A phenylalanine on a loop stands out in the binding site of adenosylcobinamide kinase, the target of this minibinder. The site also takes in a helix bearing arginines, strands lined with leucine and valine, and a proline-rich tail.

Target sequence: MRTLILGGVASGKSRLALDLALKAPPPRIFVATAEPLDQEMAEKIARHRRERGSAFRTVEEPLNLARVLRGLSGATVVVDCLTVWLGNLFHYQRQVEREIQELVDTVRDFRGRLILVSNEVGFSTLPPDPLTRRYVNLLGRLNRRLARSCQEVLLVVAGHVLPLKPLPERP

Starting binder: DDENDFYVAIIIIDNYVVVIRDKGDKEWLIVLYLLEEGGNIKQVEAVTVKEDTEDEAVEDGKKVYEEYMAQ

The two are predicted to dock like this:
């Protein structure tokens, strides 16, 4: 089963992902896409690692996400997050559209419990500068393509969890 | 409950969320949700539109919100 969790900054996406993963069987792997490039980020990474405890094994992979996922097929895997991953591809001048396609294919074929965390970047703000606009457009397309391969899509917004897929038939 | 519903766009404005879904055959479902205090989610509008393109359906989604707010 594959779940995509969408939300804004500090929305509780990462906690929801961990809660869902704890309901699935071990082994449980947390794939972290953030790099500890400064002291603040390093402290955040370390804090989140402590919060996960012994229930998760952490794999740090800022770039080669599809390769890592192929090696973890059949396990319970949390990827946190696609937003940072896409930013890393831009920063390191990777072939972004090729990397996106490879990830989409890998997720479609993944066997086990997969939980993907990403930001929703809809039409809620004024258009950014051209480079930021390209990034936002690519992230939106990535999220939508991955959503097609997920059985469950959840939006975390303003303290709420709104199921986007499947639609609830009765409250 | 495992339908192949695909959202194509999400528009977030304050405590409102517009979700646009492709229903096939140039039909699009537009749902407006109100996010209330206490974690409650209320569907306040739902309309089906026919449009040739996704971009047109997204514009209809913006109009659904604007028309709701004008009342």
């Amino acid at each position: 089963m594959r779940t995509l969790i969408l939300g804004g900054v500090a929305s509780g996406k990462s906690r929801l992902a961990l809660d869902l993963a704890l309901k699935a069987p071990p082994p449980r792997i947390f794939v972290a896409t953030a790099e500890p490039l400064d002291q603040e980020m390093a402290e955040k990474i370390a804090r989140h690692r402590r919060e996960r405890g012994s229930a998760f094994r952490t794999v740090e992979e800022p770039l080669n996400l599809a390769r890592v996922l192929r090696g973890l097929s059949g396990a319970t895997v949390v990827v946190d997050c696609l937003t940072v991953w896409l930013g890393n591809l831009f920063h390191y001048q990777r072939q972004v559209e090729r990397e996106i396609q490879e990830l989409v294919d890998t997720v479609r074929d993944f066997r086990g419990r997969l939980i993907l965390v990403s930001n929703e970047v809809g039409f809620s703000t004024l258009p950014p500068d051209p480079l930021t606009r390209r990034y936002v457009n690519l992230l939106g397309r990535l999220n939508r393509r991955l959503a097609r391969s997920c059985q469950e899509v959840l939006l975390v917004v303003a303290g709420h969890v709104l199921p986007l897929k499947p639609l609830p038939e009765r409250p | 409950d495992d339908e192949n519903d695909f959202y194509v766009a999400i528009i977030i404005i304050d405590n409102y969320v517009v979700v646009i879904r492709d229903k096939g055959d140039k039909e699009w479902l537009i749902v407006l949700y109100l996010l209330e205090e206490g974690g409650n989610i209320k569907q306040v509008e739902a309309v089906t539109v026919k449009e040739d393109t996704e971009d047109e359906a997204v514009e209809d989604g913006k109009k659904v919100y604007e028309e709701y707010m004008a009342q």

All structures and outcomes here came from computational prediction rather than measurement, and real binding may differ. Replacements were always in the 71-residue binder, and residues numbered above 71 belong to the target.

## Ala46 to Arg

Ala46, on the binder's fourth strand, had no steady contact with the target. Of the starting design and the Arg46 variant, the better predicted binder was the variant, which was carried forward.

Arg46 lay against Arg170 in the target's tail, and binder Leu29 met Leu167, although Val8 lost its backbone hydrogen bond to Arg144. The longer side chain probably helped by reaching the tail, despite the like charges.

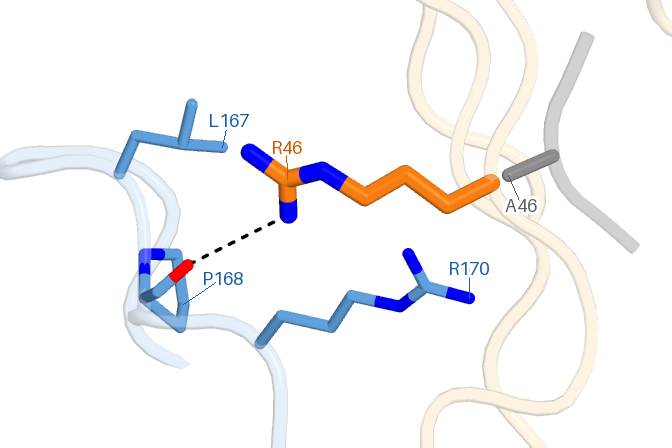
Ala46 to Arg near target Leu167, Pro168 and Arg170, with the old side chain gray, the new one orange and target residues blue. The close-ups each come from a single predicted structure, whose polar contacts are dashed; some don't hold up in repeat predictions, and the text doesn't count them.

## Phe6 to His

The binder's Phe6, on the first strand, rested against Arg148 of the target helix. Histidine here was a predicted improvement for binding and was kept.

His6 preserved the packing and added a hydrogen bond to Arg148. A ring nitrogen can accept such a bond where a phenyl ring cannot, which may explain the gain.

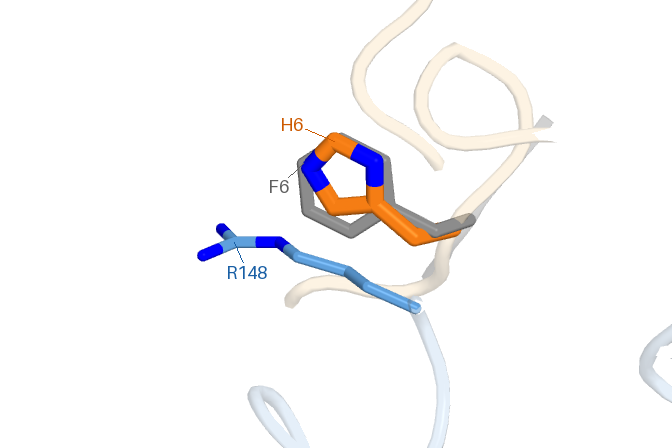
Phe6 to His beside target Arg148.

## Ile10 to Trp

Ile10, on the first strand, touched the target's Glu120 and Leu164 and shared a backbone hydrogen bond with Phe123. Introducing tryptophan sharply lowered predicted binding, and isoleucine stayed.

The variant could not be placed reliably on the target. The indole may have been too bulky for this position.

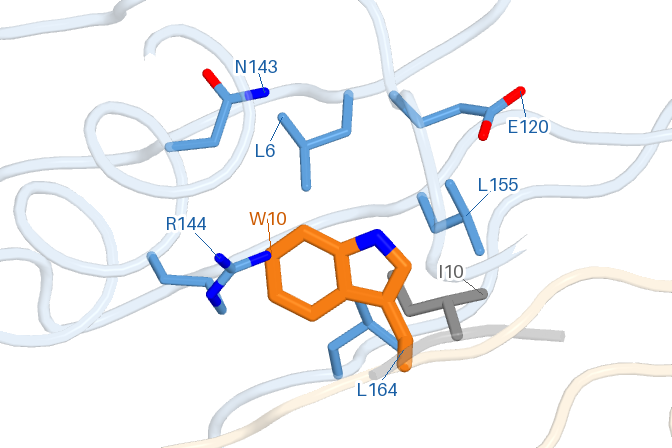
Ile10 to Trp with target Leu6, Glu120, Arg144, Leu155 and Leu164.

## Ile11 to Ala, Leu35 to Asn and Ile41 to Tyr

Ile11 grazed the target's Phe123, Leu35 lay on Val157 and His160, and Ile41 on His160 and Leu162. Between this variant and the best design so far, the prediction strongly favored the existing design.

Ala11 packed against Phe123 and Tyr41 added Val161, but Asn35 scarcely reached His160, and the binder's Glu36 and Asn40 lost their backbone hydrogen bonds to that histidine. Losing the nonpolar leucine was a plausible cause, though it was not tested alone.

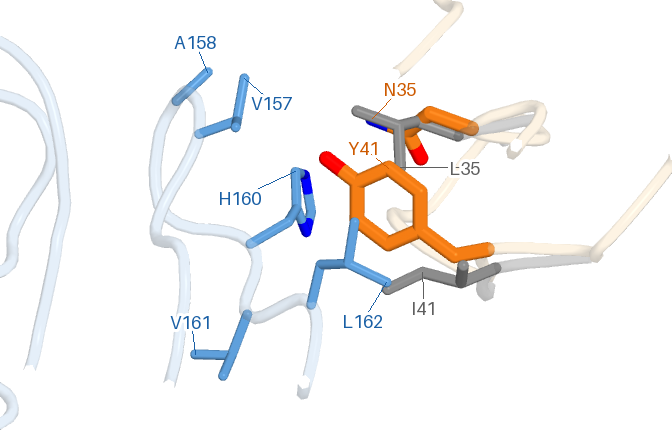
Ile41 to Tyr and Leu35 to Asn with target Val157, His160, Val161 and Leu162.

## Asp1 to Ser, Arg21 to Tyr and Asn40 to Lys

Asp1 had no lasting target contact. Arg21, on the second strand, hydrogen-bonded to the Leu164 backbone and touched Leu167, while the backbone of Asn40 bonded to His160. Together the replacements were a large improvement in computed binding, and all were retained.

Tyr21 kept the arginine's contacts and also packed against Leu164. Ser1 and Lys40 behaved like their predecessors, and Ile10 lost its bond to Phe123. An aromatic ring may suit the target's leucines, but the gain could not be assigned to one replacement.

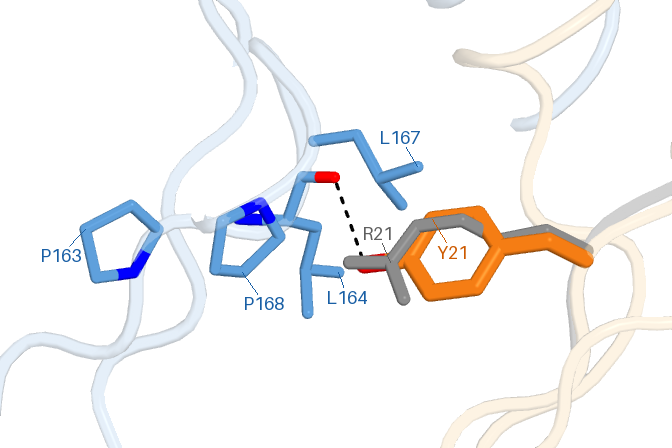
Arg21 to Tyr with target Pro163, Leu164, Leu167 and Pro168.

## Val17 to Leu

Val17, on the second strand, sat against the target's Leu162. Introducing leucine greatly reduced expected binding, so valine remained.

Leu17 only brushed Leu155, Val157 and Leu162. Binder Tyr7 and Ile10 gained packing, but Tyr21 lost its hydrogen bond to Leu164, suggesting that the longer side chain shifted the fit of the sheet.

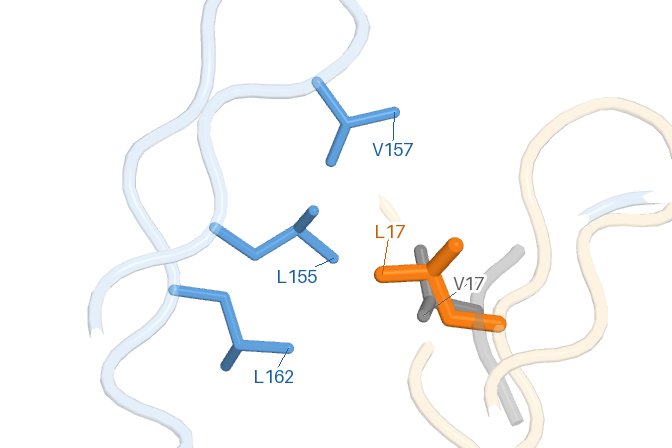
Val17 to Leu facing target Leu155, Val157 and Leu162.

## Tyr7 to Arg, Val8 to Gly and Val58 to Ile

Tyr7, on the first strand, lay against the target's Leu6, Arg144 and Ala147. Val8 grazed Arg144, and Val58, on the binder's helix, had no steady contact. The best design so far was a much better predicted binder than this variant and was retained.

Arg7 formed a salt bridge with Glu120 and touched Leu164, but gave up the tyrosine's packing and brought positive charge near Arg144. Gly8 and Ile58 made no steady contact. Both repulsion and a strand loosened by glycine could have contributed.

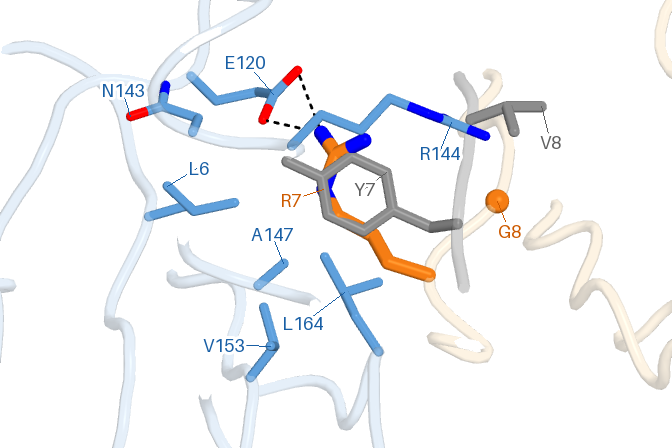
Tyr7 to Arg and Val8 to Gly with target Leu6, Glu120, Arg144, Ala147 and Leu164.

## Arg46 to Trp

Arg46 now hydrogen-bonded to the backbone of target Pro168 and lay along Arg170. Tryptophan was a neutral change for predicted binding and was not adopted.

Trp46 packed against Arg170 and Pro171, shedding both the hydrogen bond and the like-charge pairing. Reaching the tail seemed to matter more than the particular chemistry.

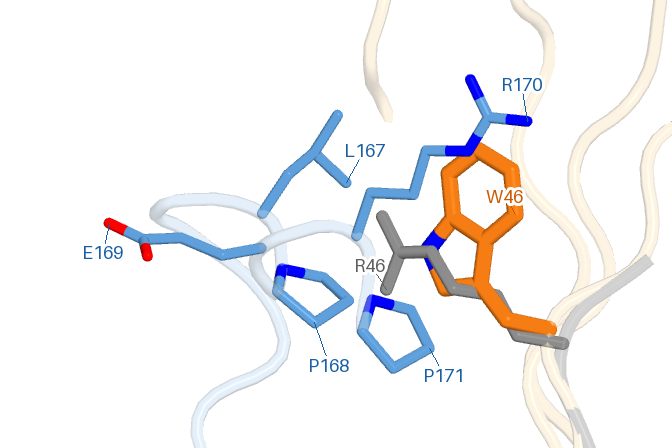
Arg46 to Trp along the target's tail from Leu167 to Pro171.

## Tyr7 to Leu and Tyr21 to Phe

Tyr7 contacted the target's Leu6, Arg144 and Ala147, while Tyr21 packed against Leu164 and Leu167 and bonded to the Leu164 backbone. Introducing the pair lowered modelled binding steeply, and both tyrosines stayed.

Leu7 touched only Leu164. Phe21 kept its packing but, lacking a hydroxyl, lost the bond. Withdrawal of position 7 from the target helix was a likely cost, although the two effects were not separated.

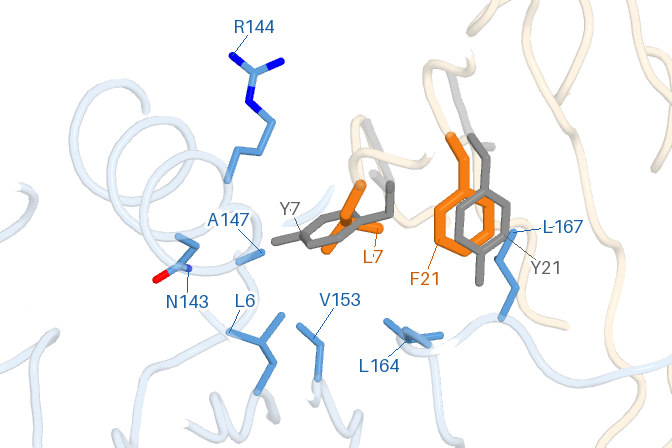
Tyr7 to Leu and Tyr21 to Phe with target Leu6, Arg144, Ala147, Leu164 and Leu167.

## Asn4 to Asp, Asp5 to Gly and Tyr7 to Ala

In the binder's opening loop, Asn4 brushed Leu167 and Asp5 rested on Lys165 and Leu167; Tyr7 lay against target Leu6 and the helix. Of the two designs, the best so far had the better predicted binding and stood unchanged.

Asp4 and Gly5 only skimmed the tail. Ala7 gained packing and a backbone hydrogen bond with Leu164 but left the helix. The smaller side chains at positions 5 and 7 probably surrendered more than this bond repaid.

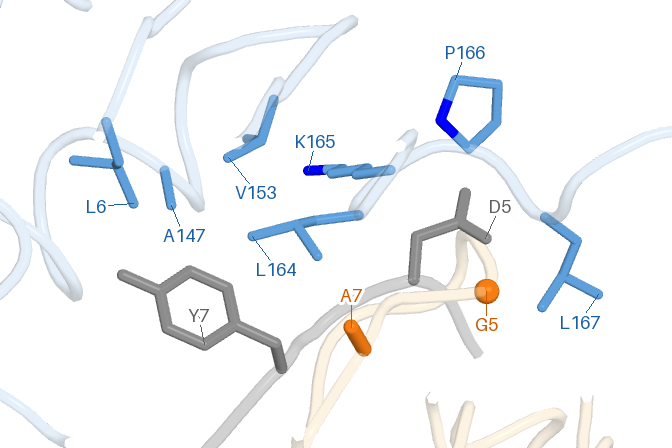
Tyr7 to Ala and Asp5 to Gly with target Leu6, Ala147, Leu164, Lys165 and Leu167.

## His6 to Trp

The binder's His6 both packed against and hydrogen-bonded to Arg148. Tryptophan was a setback for predicted binding and was dropped.

Trp6 kept the packing but not the bond, and added contacts from binder Tyr7 and Ala9 did not compensate. Like phenylalanine, tryptophan lacks a good hydrogen-bond acceptor, which this basic patch appeared to prefer.

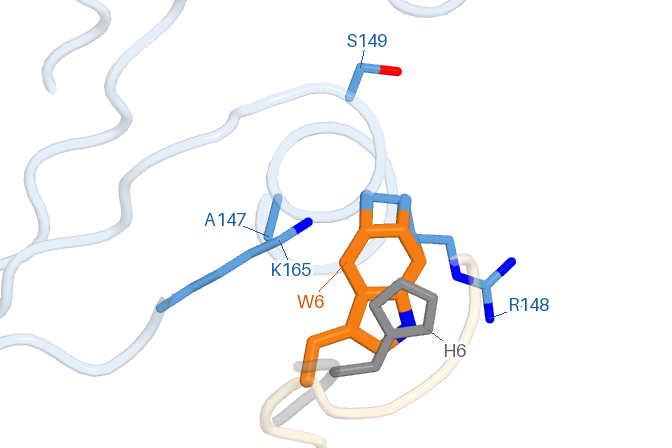
His6 to Trp with target Ala147, Arg148, Ser149 and Lys165.

## Asp5 to Val and His6 to Asn

Asp5 touched the target's Lys165 and Leu167, and His6 engaged Arg148. Introducing both replacements raised expected binding, making this the best design so far.

Val5 lay on Leu167, while Asn6 packed against Arg148 and hydrogen-bonded to Lys165. Either a nonpolar partner for the leucine or a compact acceptor between basic residues could account for the gain.

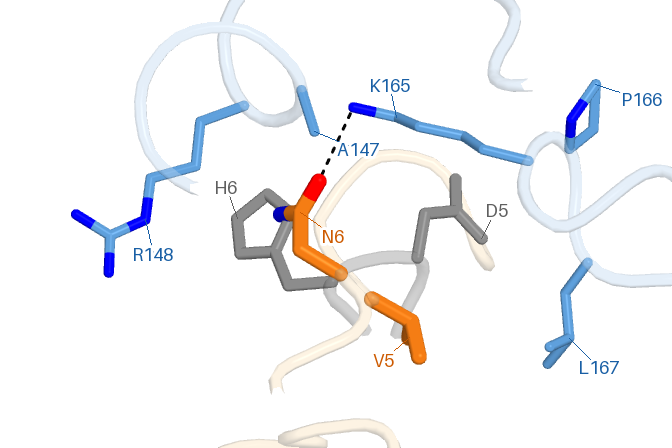
His6 to Asn and Asp5 to Val with target Arg148, Lys165 and Leu167.

## Asp2 to Met and Tyr21 to Ile

Asp2 and Tyr21 both touched the target's Leu167, and Tyr21 also bonded to the Leu164 backbone. The better predicted binder was the best design so far, and the variant was set aside.

Met2 spread over Pro166, Leu167 and Pro168, while Ile21 kept only Leu167. Binder Glu3 gained a backbone bond to the tail, but Leu29, Tyr33 and Gln43 lost contacts there. The tail may have settled less favorably, through either replacement.

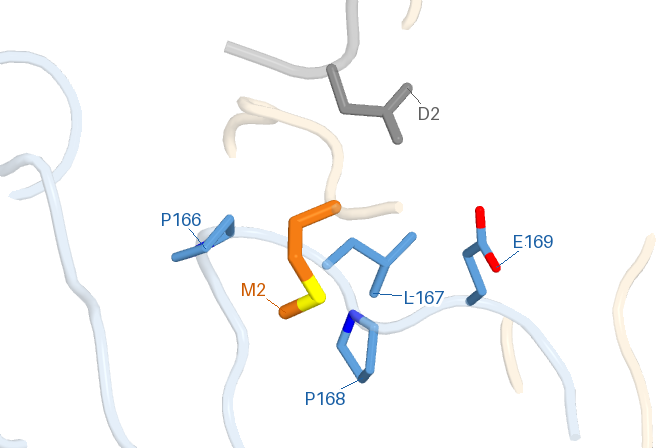
Asp2 to Met near target Pro166 through Glu169, with the old binder laid onto the new pose.

## Tyr7 to Trp, Arg46 to Lys and Val58 to Lys

Tyr7 touched the target's Leu6, Arg144, Ala147 and Leu164, Arg46 engaged Pro168 and Arg170, and Val58 now met Phe123. This combination was a large setback for computed binding and went no further.

Trp7 kept the tyrosine's partners and added Val153, and Lys58 still met Phe123, but Lys46 merely grazed Glu169. Binder Asn6 exchanged its contacts for a bond to the Arg144 backbone. Crowding by the indole, a looser tail or a charge beside Phe123 might each have been responsible.

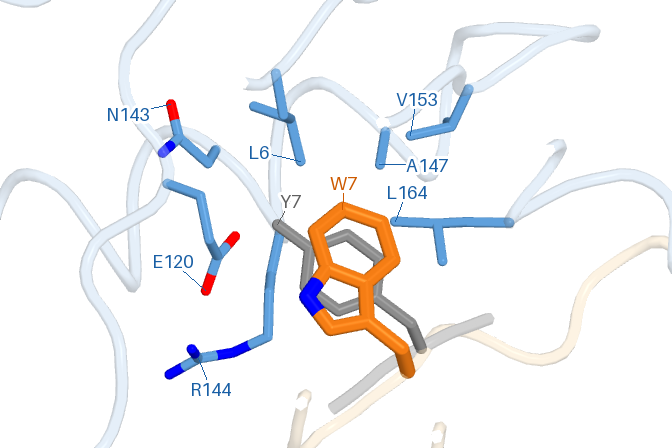
Tyr7 to Trp with target Leu6, Arg144, Ala147, Val153 and Leu164.

## Tyr7 to Ile

Here Tyr7, spanning the target's Leu6, Arg144, Ala147 and Leu164, was replaced alone. Introducing isoleucine lowered predicted binding, and tyrosine was kept.

Ile7 touched Val153 and Leu164 but missed the helix, and binder Asn6 lost its bond to Lys165. The tyrosine apparently bridged helix and strands in a way that a shorter, branched side chain could not.

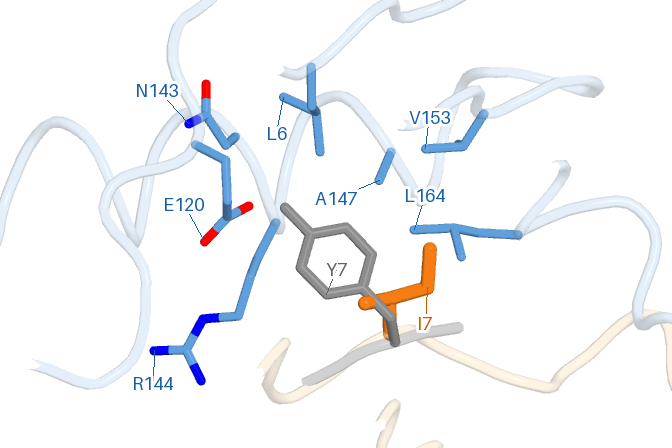
Tyr7 to Ile among target Leu6, Arg144, Ala147, Val153 and Leu164.

## Tyr7 to Arg, Gln43 to Ala and Val58 to Arg

Tyr7 bridged the target's helix and strands, Gln43 bonded to the Glu169 backbone and touched Pro171, and Val58 lay on Phe123. Of the two designs, the best so far was by far the better predicted binder and remained in place.

No dependable arrangement of the complex emerged, leaving no contacts to interpret. Repulsion between Arg7 and the target's Arg144 was one possible cause.

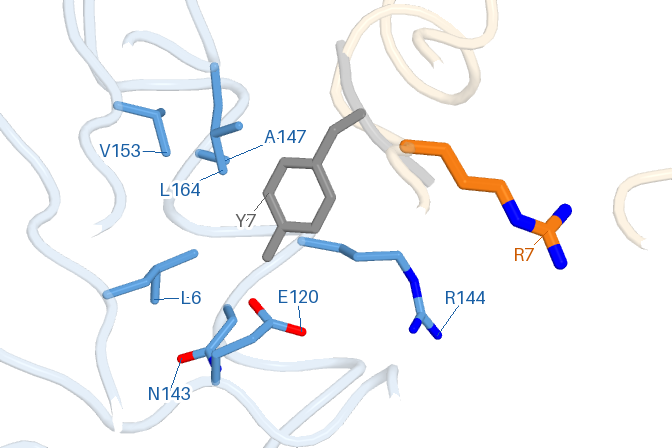
Tyr7 to Arg with target Leu6, Glu120, Arg144 and Leu164.

## Val17 to Tyr and Leu29 to Phe

Val17 rested on the target's Leu162, and Leu29, on the third strand, on Leu167. The pair was a severe setback for modelled binding and was discarded.

Phe29 still met Leu167, but Tyr17 left Leu162 for Leu155 and Val157. Binder Tyr7, Ile10 and Ile12 each lost packing. As with leucine, extra bulk at position 17 probably disturbed the neighboring fit, though Phe29 may have contributed.

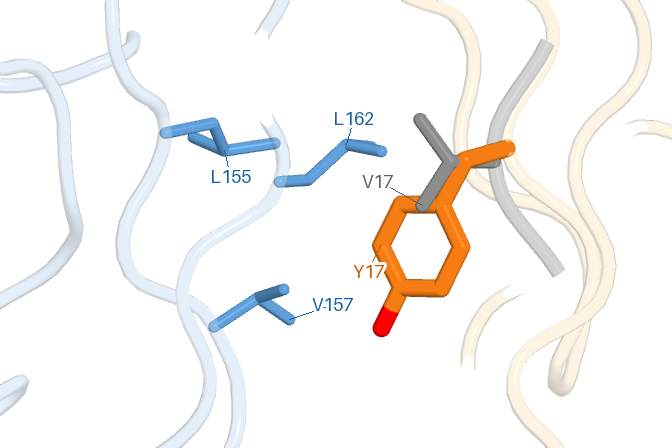
Val17 to Tyr facing target Leu155, Val157 and Leu162.

## Tyr21 to Asn and Glu54 to Arg

Tyr21 bonded to the target's Leu164 backbone and touched Leu167, while Glu54, on the binder's helix, formed a salt bridge with Arg144. Introducing both replacements left predicted binding about the same, and neither was adopted.

Asn21 made only glancing contact, and Arg54 placed like charge near Arg144. Binder Asp22 gained a salt bridge with Arg148, but the contacts did not fully explain the tolerance.

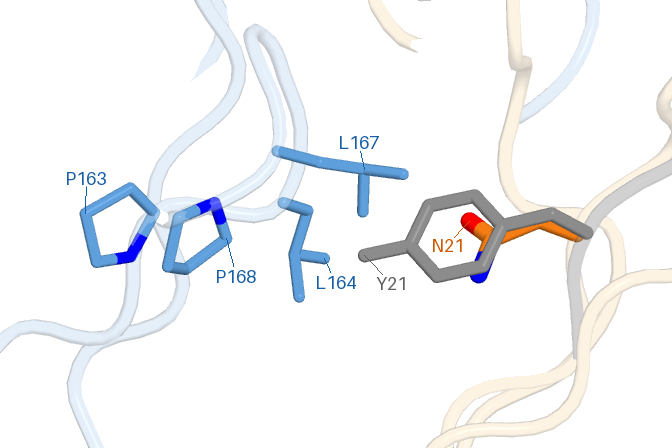
Tyr21 to Asn with target Pro163, Leu164, Leu167 and Pro168.

## The resulting design and the target's preferences

The best design overall carried Asp1 to Ser, Asp5 to Val, Phe6 to Asn, Arg21 to Tyr, Asn40 to Lys and Ala46 to Arg. It was predicted to bind far better than the start, with a confidently modelled interface.

Final binder: SDENVNYVAIIIIDNYVVVIYDKGDKEWLIVLYLLEEGGKIKQVERVTVKEDTEDEAVEDGKKVYEEYMAQ

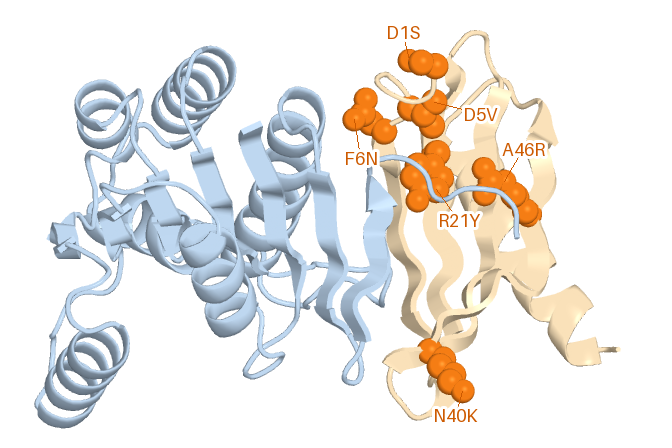
The final complex, with the target pale blue, the binder pale orange and side chains that differ from the start as orange spheres.

The predictions favored a closely fitted, largely nonpolar sheet. At its center, binder Tyr7 spanned the target's Leu6, Arg144, Ala147 and Leu164, Ile10 met Glu120 and Leu164, and a compact Val17 met Leu162. Leu35 and Ile41 covered the strand around His160, and Ile11 and Val58 touched Phe123, though these four were changed only in combinations.

At the edges, the predictions favored a hydrogen-bond acceptor, histidine or asparagine, at position 6 and a large side chain, arginine or tryptophan, reaching the tail from position 46. Tyr21 was part of the largest gain, yet its hydrogen bond and the Glu54 salt bridge could be lost together without evident cost.

They disfavored added bulk at positions 10 and 17, phenylalanine or tryptophan at position 6, and every variant that replaced Tyr7, whether with a smaller, larger or positively charged side chain.